# Tuning a minibinder against translation initiation factor 2D

The surface our binder covers is an exposed β-strand edge, with a short helix on one side and loops bearing nonpolar side chains and lysines on the other. It belongs to translation initiation factor 2D from Tetraselmis sp. GSL018, of which this sequence may be a single domain.

Target: MLPQQLISRGSVRVLKKGNLSPISIQTKKRQGNKKVTCVVGLETFAVDPKQFANRVQRRFACSASYDELEGSKNKNHYEIVIQGDKATQIAHLLMDDYGVPQKFISNADACSRKGK

Starting binder, 85 residues: SSPEEEARAVFERIMRMMREKDEVPLIEVQKRILSYKDPEKVASNLINILKENRKEAIRVFGSESAYDFLVEYLENFLEKIKAMN

Folding the sequences together gives this model.
């Protein structure tokens, strides 16, 4: 029996049949030059939003919260809001600890593509 | 049993789970691979079997994206196994 150390506690637990939407990571600007990082789509990979927010707070020593998205088609869909510009760190957390392949992570800055 | 036979058994179990329950518990797959005497060979053989059976696996998984996810997930897992050895 090999050690279970190769299986992260946060690993993606379930692969569901059908199309898989990427997890979206967007950095958004707030008043006073403050930034937040927003994560949507964790439920595609059955990642628990509360546990994810807690992991982020512990790993990066920052505030993180979760809220259910509005609308009937967004039931049980959550947004994680993280203080600061953590998009790169969150992408690496999902890849390294959760095992999400990079192609399933959409790392877009909310202020980036409109100006180009 | 050989790593090839072990990988085939894991492959058939994954296909059955997806057909019957529309989902595969990935932690259980990782644990089963690690339970064998040569997990590196089992994981490598499983990836090859998935690639050799790509058309059928895509049909069973319901999309190319779900198939691609599993292959890449296992390739990342294999790299972790290799780094440990």

All structures here are computer models, and every binding effect is predicted from them rather than measured.

The binder's short strand pairs with the target's strand around Leu15. Binder helix 2 lies against the target's Leu6 and Ile7, while helix 4 runs past its Leu20, Pro101 and Phe104. Each mutant is built on the current lead, the best design so far, and compared with it.

## Q30M

Binder Gln30, in helix 2, packs against the target's Ile7. The Q30M change seems to help predicted binding a great deal. Met30 touches the same residue, so the likely gain is in the quality of the contact: a flexible, nonpolar side chain can cover isoleucine without burying a polar amide. This mutant becomes the current lead.

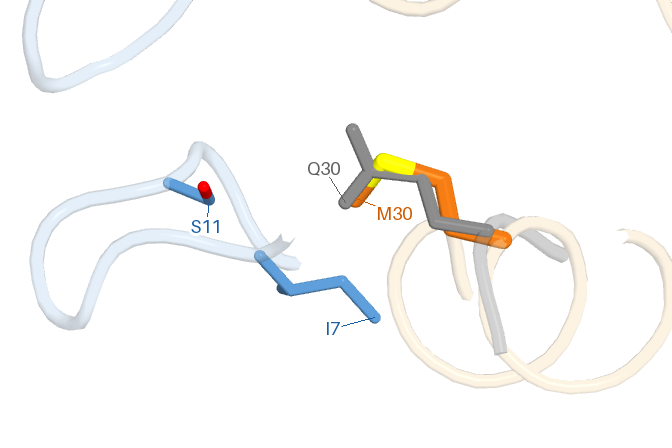
Q30M beside target Ile7 and Ser11, with the old side chain in gray, the new one in orange and target residues in blue. In every panel, a dashed line is a polar contact in that particular model; only those that persist from model to model count as bonds in the text.

## P25D and Y36F

Pro25, in the binder's strand, grazes the target's Arg13, and Tyr36, in a loop, has no steady target contact. Together, the replacements leave a stronger predicted binder, and both join the current lead.

Asp25 still only grazes Arg13, Phe36 stays off the interface, and binder Ile27 loses its packing on Ile7. A negative charge near arginine could help, but the contacts don't explain the gain, and neither replacement can be credited alone.

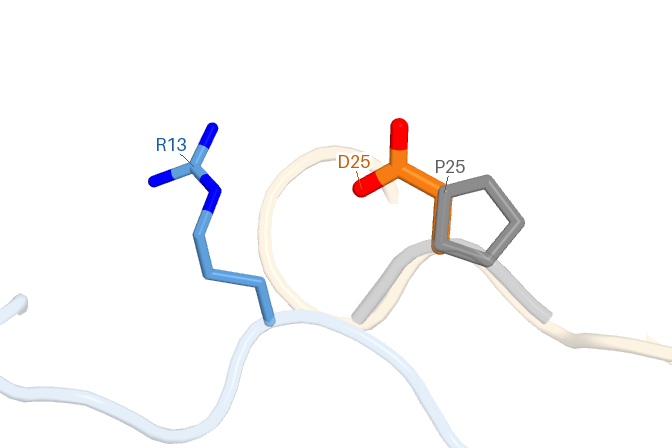
P25D beside target Arg13.

## F69H

Binder Phe69, in helix 4, nestles among the target's Val12, Leu15, Leu20, Phe45, Pro101 and Phe104. Here's my read on F69H: probably a large loss in predicted affinity. The mutant has no reliable binding pose to inspect. Histidine keeps a ring, but a smaller, polar one, whose nitrogens would likely lack hydrogen-bond partners in this greasy pocket. The lead keeps Phe69.

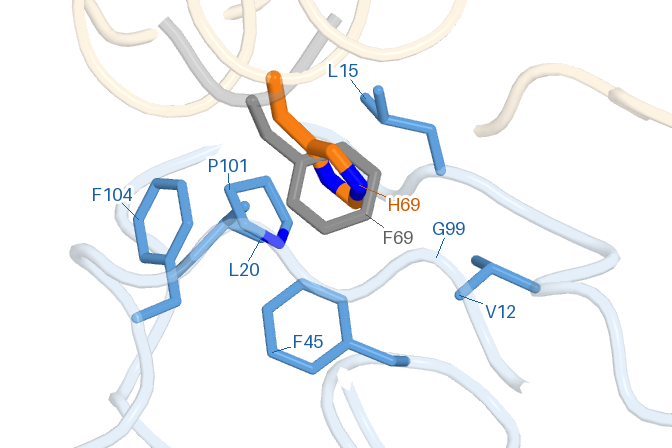
F69H among target Val12, Leu15, Leu20, Phe45, Gly99, Pro101 and Phe104.

## E4S and A9R

Glu4 and Ala9, in binder helix 1, have no lasting contact with the target. With E4S and A9R, the binder's predicted hold is essentially unchanged. The new side chains also stay off the interface, which probably explains the indifference, although binder Phe77 now packs on Leu6. Neither replacement is kept.

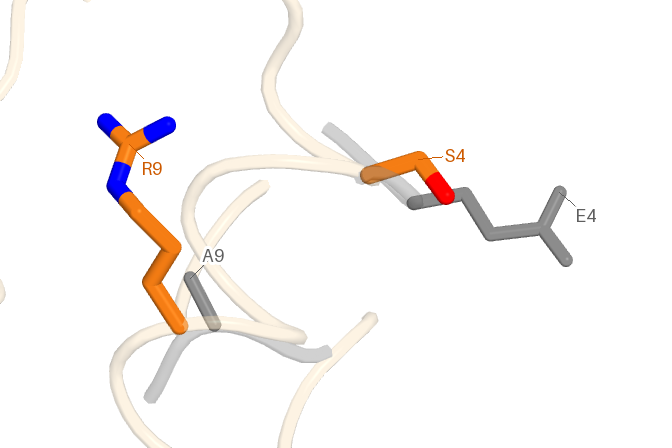
E4S and A9R, with no target residue close enough to draw.

## A9R and K31R

Binder Ala9 is off the interface, while Lys31, in helix 2, brushes the target's Gln4 and Ile7. The pair seems to do nothing to predicted affinity. Arg31 packs on Ile7, Arg9 finds no partner, and binder Met84 loses its contact with the target's Met1. These look like minor rearrangements at the rim, and the lead stays as it is.

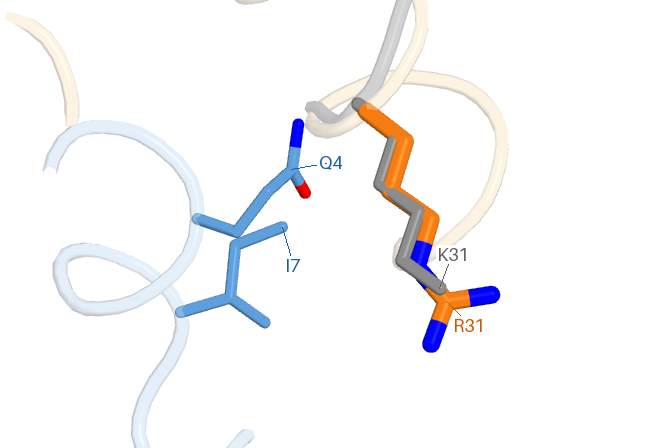
K31R beside target Gln4 and Ile7.

## K31R

Now the binder's Lys31, with its light touch on Gln4 and Ile7, is replaced alone. K31R leaves an equally good binder in the model and is not kept. This time arginine only skims those residues, so its earlier packing looks unreliable. One long, positive side chain apparently serves as well as the other.

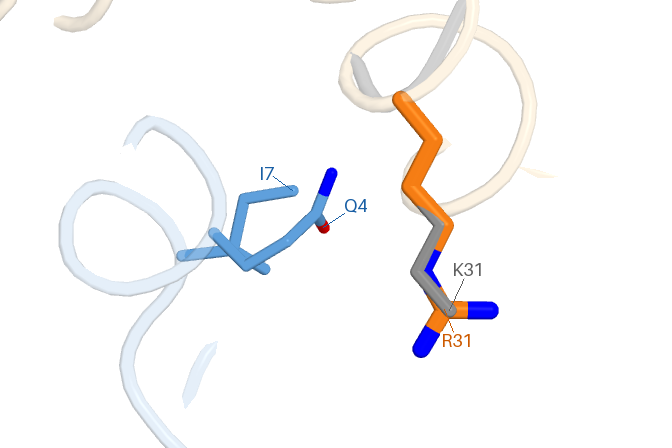
K31R on its own, with target Gln4 and Ile7.

## A43L and F77A

Ala43, in binder helix 3, has no steady target contact, and Phe77, in helix 4, lightly touches the target's Leu6 and Ile7. My read on this pair: probably a large drop in predicted affinity, so it is discarded.

Neither new residue holds on to the target. Binder Ile27 and Lys80 gain packing on Ile7 and Leu6, respectively, but Tyr73 loses its hydrogen bond to the target's Val12 backbone, and Met84 leaves Met1. Removing a ring or adding bulk may disturb how the binder's helices fit together, and either replacement could be responsible.

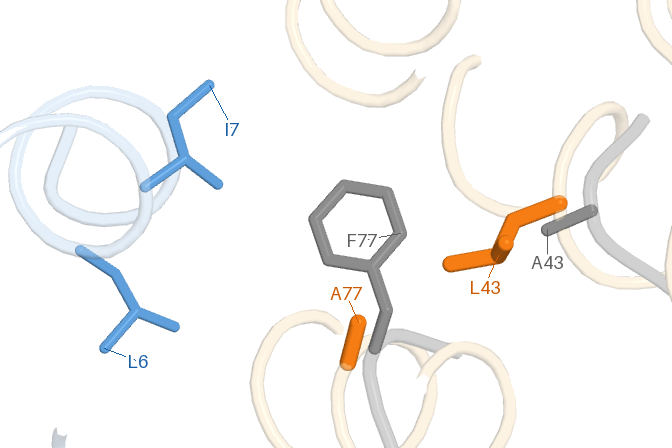
F77A and A43L, with target Leu6 and Ile7.

## F69A and I81L

Binder Phe69 fills the nonpolar pocket, while Ile81, further along helix 4, just reaches the target's Leu6. With F69A and I81L, the predicted hold loosens sharply, and the mutant is set aside.

Of its pocket neighbors, Ala69 retains only Phe104. Binder Leu81, Phe77 and Lys80 now pack on Leu6, and Ile27 on Ile7, but Met18 loses Leu15, Leu34 loses Leu6, and Tyr73's hydrogen bond goes. The emptied pocket is the likeliest cause, though I81L may contribute.

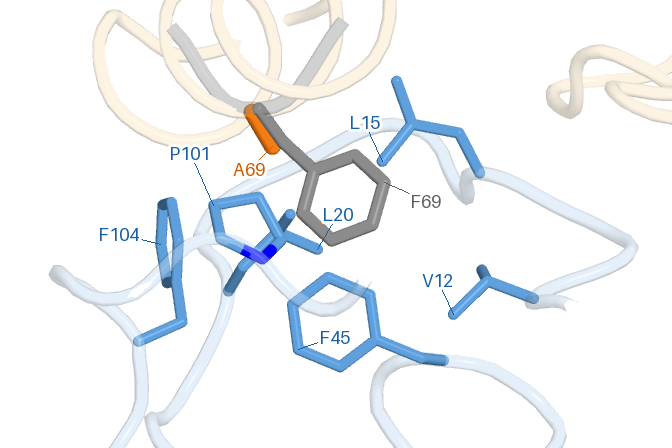
F69A among target Val12, Leu15, Leu20, Phe45, Pro101 and Phe104.

## S63N and F69Q

Ser63, in a binder loop, hydrogen-bonds to the target's Gly18 backbone and rests against Gly18 and Asn19. Phe69 occupies the pocket. This double change seems to hurt predicted binding badly and is dropped. The model cannot place the mutant with confidence. A polar amide in the pocket would fit the pattern seen with histidine, but the effect of Asn63 cannot be separated out.

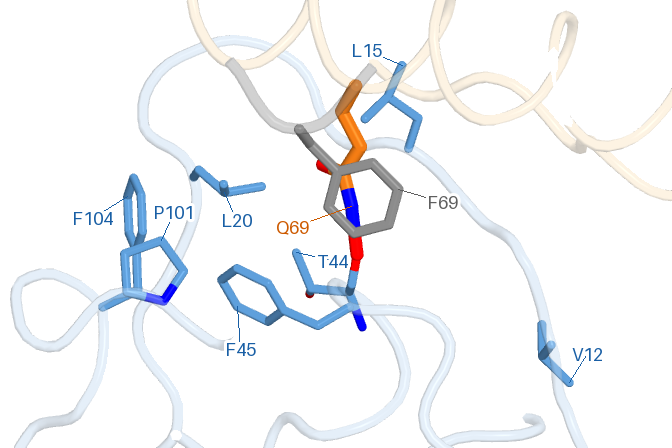
F69Q among target Val12, Leu15, Leu20, Thr44, Phe45, Pro101 and Phe104.

## A9R

Binder Ala9, which makes no steady target contact, is now replaced by itself. A9R leaves the binder about as strong as before in the prediction, and the lead keeps alanine. Arg9 stays clear of the target, presumably too far away to matter. Binder Phe77 again settles on Leu6, with no apparent benefit.

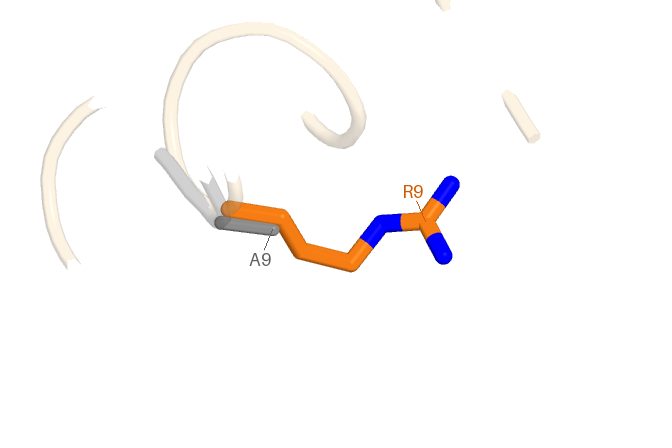
A9R, with no target residue near enough to show.

## V24F and I81F

Val24, in the binder's strand, forms a backbone hydrogen bond with the target's Leu15, and Ile81 grazes Leu6. Here's my read on these phenylalanines: probably a large loss in modelled affinity. Neither goes forward.

Phe24 keeps the hydrogen bond and packs on Leu15, Phe81 packs on Pro3 and Leu6, and other contacts appear nearby. However, binder Leu26 loses its packing along the target's Arg13, Val14 and Leu15. Extra bulk at either site may displace it, a reminder that new contacts can cost established ones.

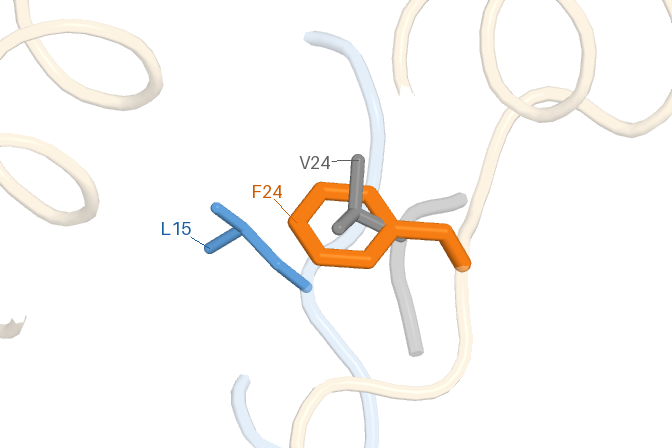
V24F beside target Leu15.

## F61I

Phe61, in binder helix 3, packs on the target's Leu15 and makes a backbone hydrogen bond with Gly18. With F61I, the predicted hold becomes much looser, so phenylalanine stays.

Ile61 keeps the hydrogen bond but no longer packs on Leu15. Binder Met18 also loses Lys16, while Tyr73 gains packing on Val12. The shorter, branched side chain probably cannot fill the space the ring occupies between the binder's body and the target's strand.

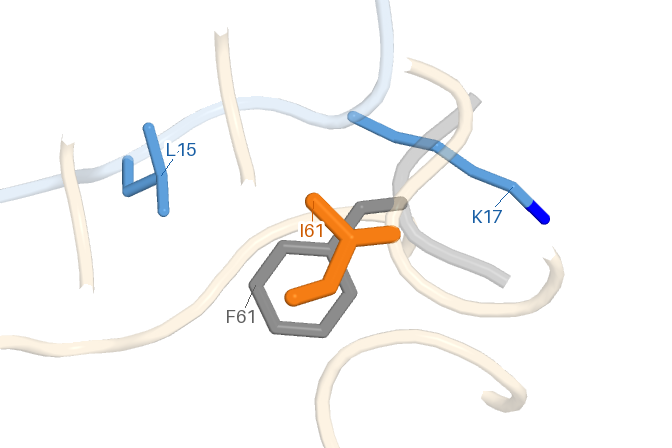
F61I beside target Leu15 and Lys17.

## M18I

Met18, in binder helix 1, lies across the target's Leu15, Lys16 and Lys17. The M18I change seems to make no real difference to predicted binding and is not adopted.

Ile18 only brushes Leu15 and Lys17, binder Asp22 loses its salt bridge to Lys17, and Phe61 stops packing on Leu15. The contacts don't explain this tolerance. They also suggest that F61I costs more than its Leu15 contact, perhaps by weakening the binder's own packing.

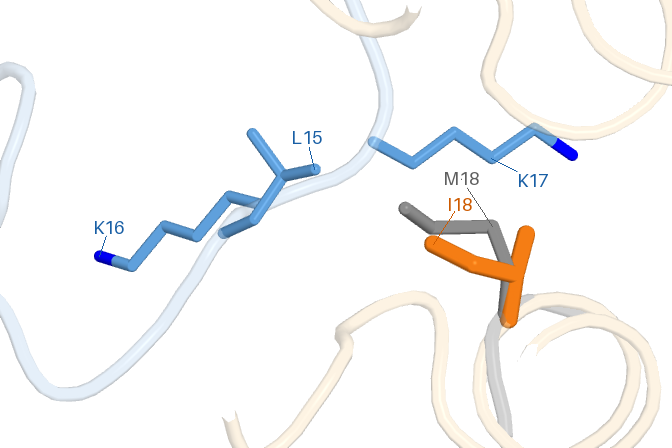
M18I beside target Leu15, Lys16 and Lys17.

## G62L and F77L

Gly62, in a binder loop, lightly touches the target's Lys17 and Gly18, while Phe77 skims Leu6 and Ile7. The pair leaves a far weaker predicted binder and is rejected.

Leu62 packs on Lys17, and binder Met18 gains a backbone hydrogen bond there. Leu77 has no steady target contact, and binder Lys80 loses its hydrogen bond to the Asp96 backbone. The loop may need glycine's backbone freedom, or the helices may need the ring at 77; this mutant cannot tell us which.

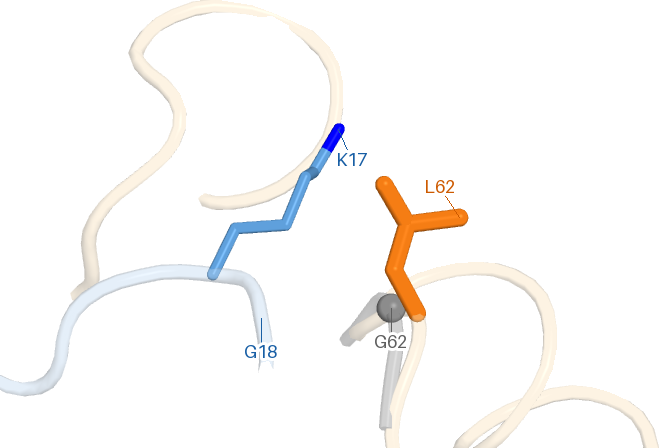
G62L beside target Lys17 and Gly18.

## F69E and M84F

Binder Phe69 sits in the pocket, and Met84, near the end of helix 4, packs on the target's Met1 and Leu6. My read on F69E with M84F: probably a severe loss of predicted affinity, and the lead stands. No trustworthy pose emerges. Burying glutamate's charge among nonpolar residues should be costly, which leaves us unable to judge M84F.

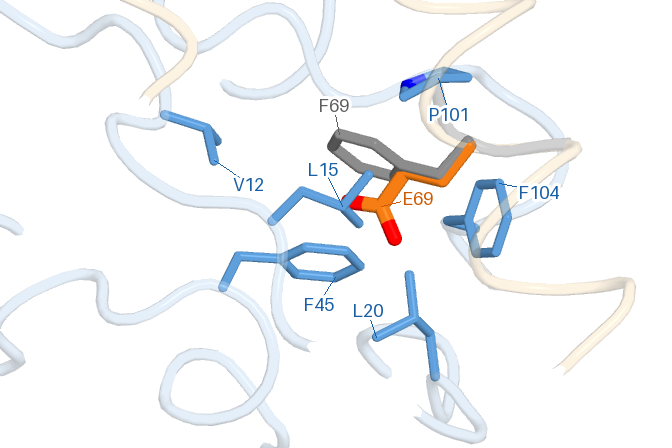
F69E laid onto the earlier design's pose, among target Val12, Leu15, Leu20, Phe45, Pro101 and Phe104.

## I27Q

Ile27, in binder helix 2, packs against the target's Arg13. With I27Q, the predicted hold loosens, so isoleucine is retained. Gln27 makes only glancing contact with Ile7 and Arg13. Arginine has a hydrocarbon stem beneath its charged tip, and a nonpolar side chain likely covers it better than an amide does.

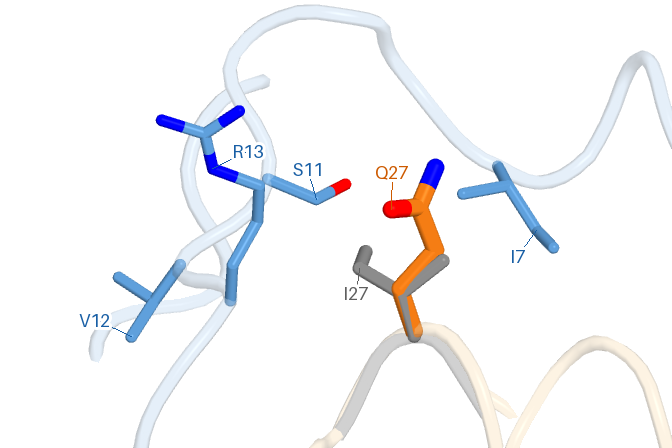
I27Q beside target Ile7, Ser11, Val12 and Arg13.

## E4S

Binder Glu4, in helix 1, has no steady partner on the target. The E4S change seems to do nothing to predicted affinity and is left out. Ser4 makes no lasting contact either, so the charge here probably matters little to the interface.

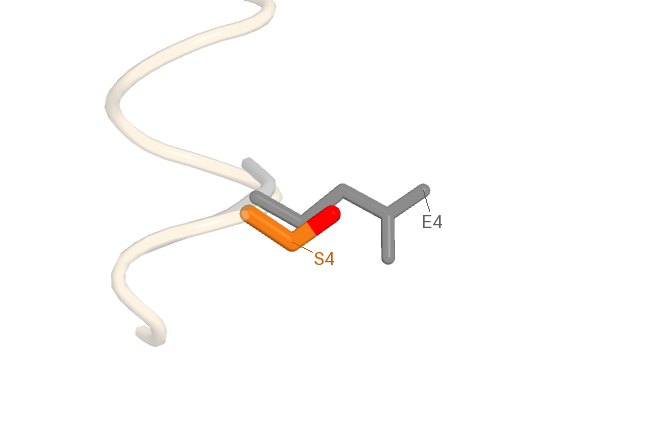
E4S, with no target residue close enough to appear.

## The final design

The best design overall carries Q30M, P25D and Y36F. It is predicted to bind far better than the starting binder, with a confidently modelled interface.

Final binder: SSPEEEARAVFERIMRMMREKDEVDLIEVMKRILSFKDPEKVASNLINILKENRKEAIRVFGSESAYDFLVEYLENFLEKIKAMN

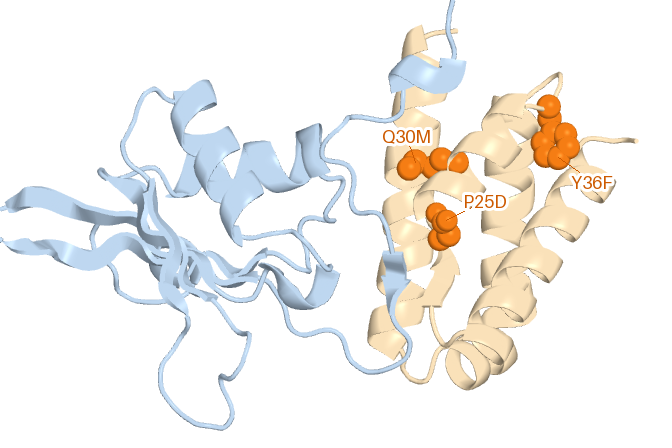
The whole final complex, with the target pale blue, the binder pale orange and side chains that differ from the start as orange spheres.

## What this target wants

The predictions favor large, nonpolar side chains at key binder positions: Phe69 in the pocket lined by the target's Leu20, Phe45 and Phe104, Phe61 beside Leu15, and Met30 against Ile7. They also prefer isoleucine to glutamine at 27, against Arg13. Asp25 and Phe36 are favored as a pair.

In the model, binder Asp22, Val24 and Leu26 pair with the target's backbone along the strand edge, while Asp68 and Glu72 form salt bridges with its Lys103. These are sensible to preserve, though not individually tested. Binder positions 4, 9, 18 and 31 tolerate the replacements tried.

Above all, the predictions argue against a small, polar or charged residue at 69, and against isoleucine at 61. With less certainty, since these replacements come in pairs, they discourage shrinking Phe77 or adding bulk at 24, 43, 62 or 81.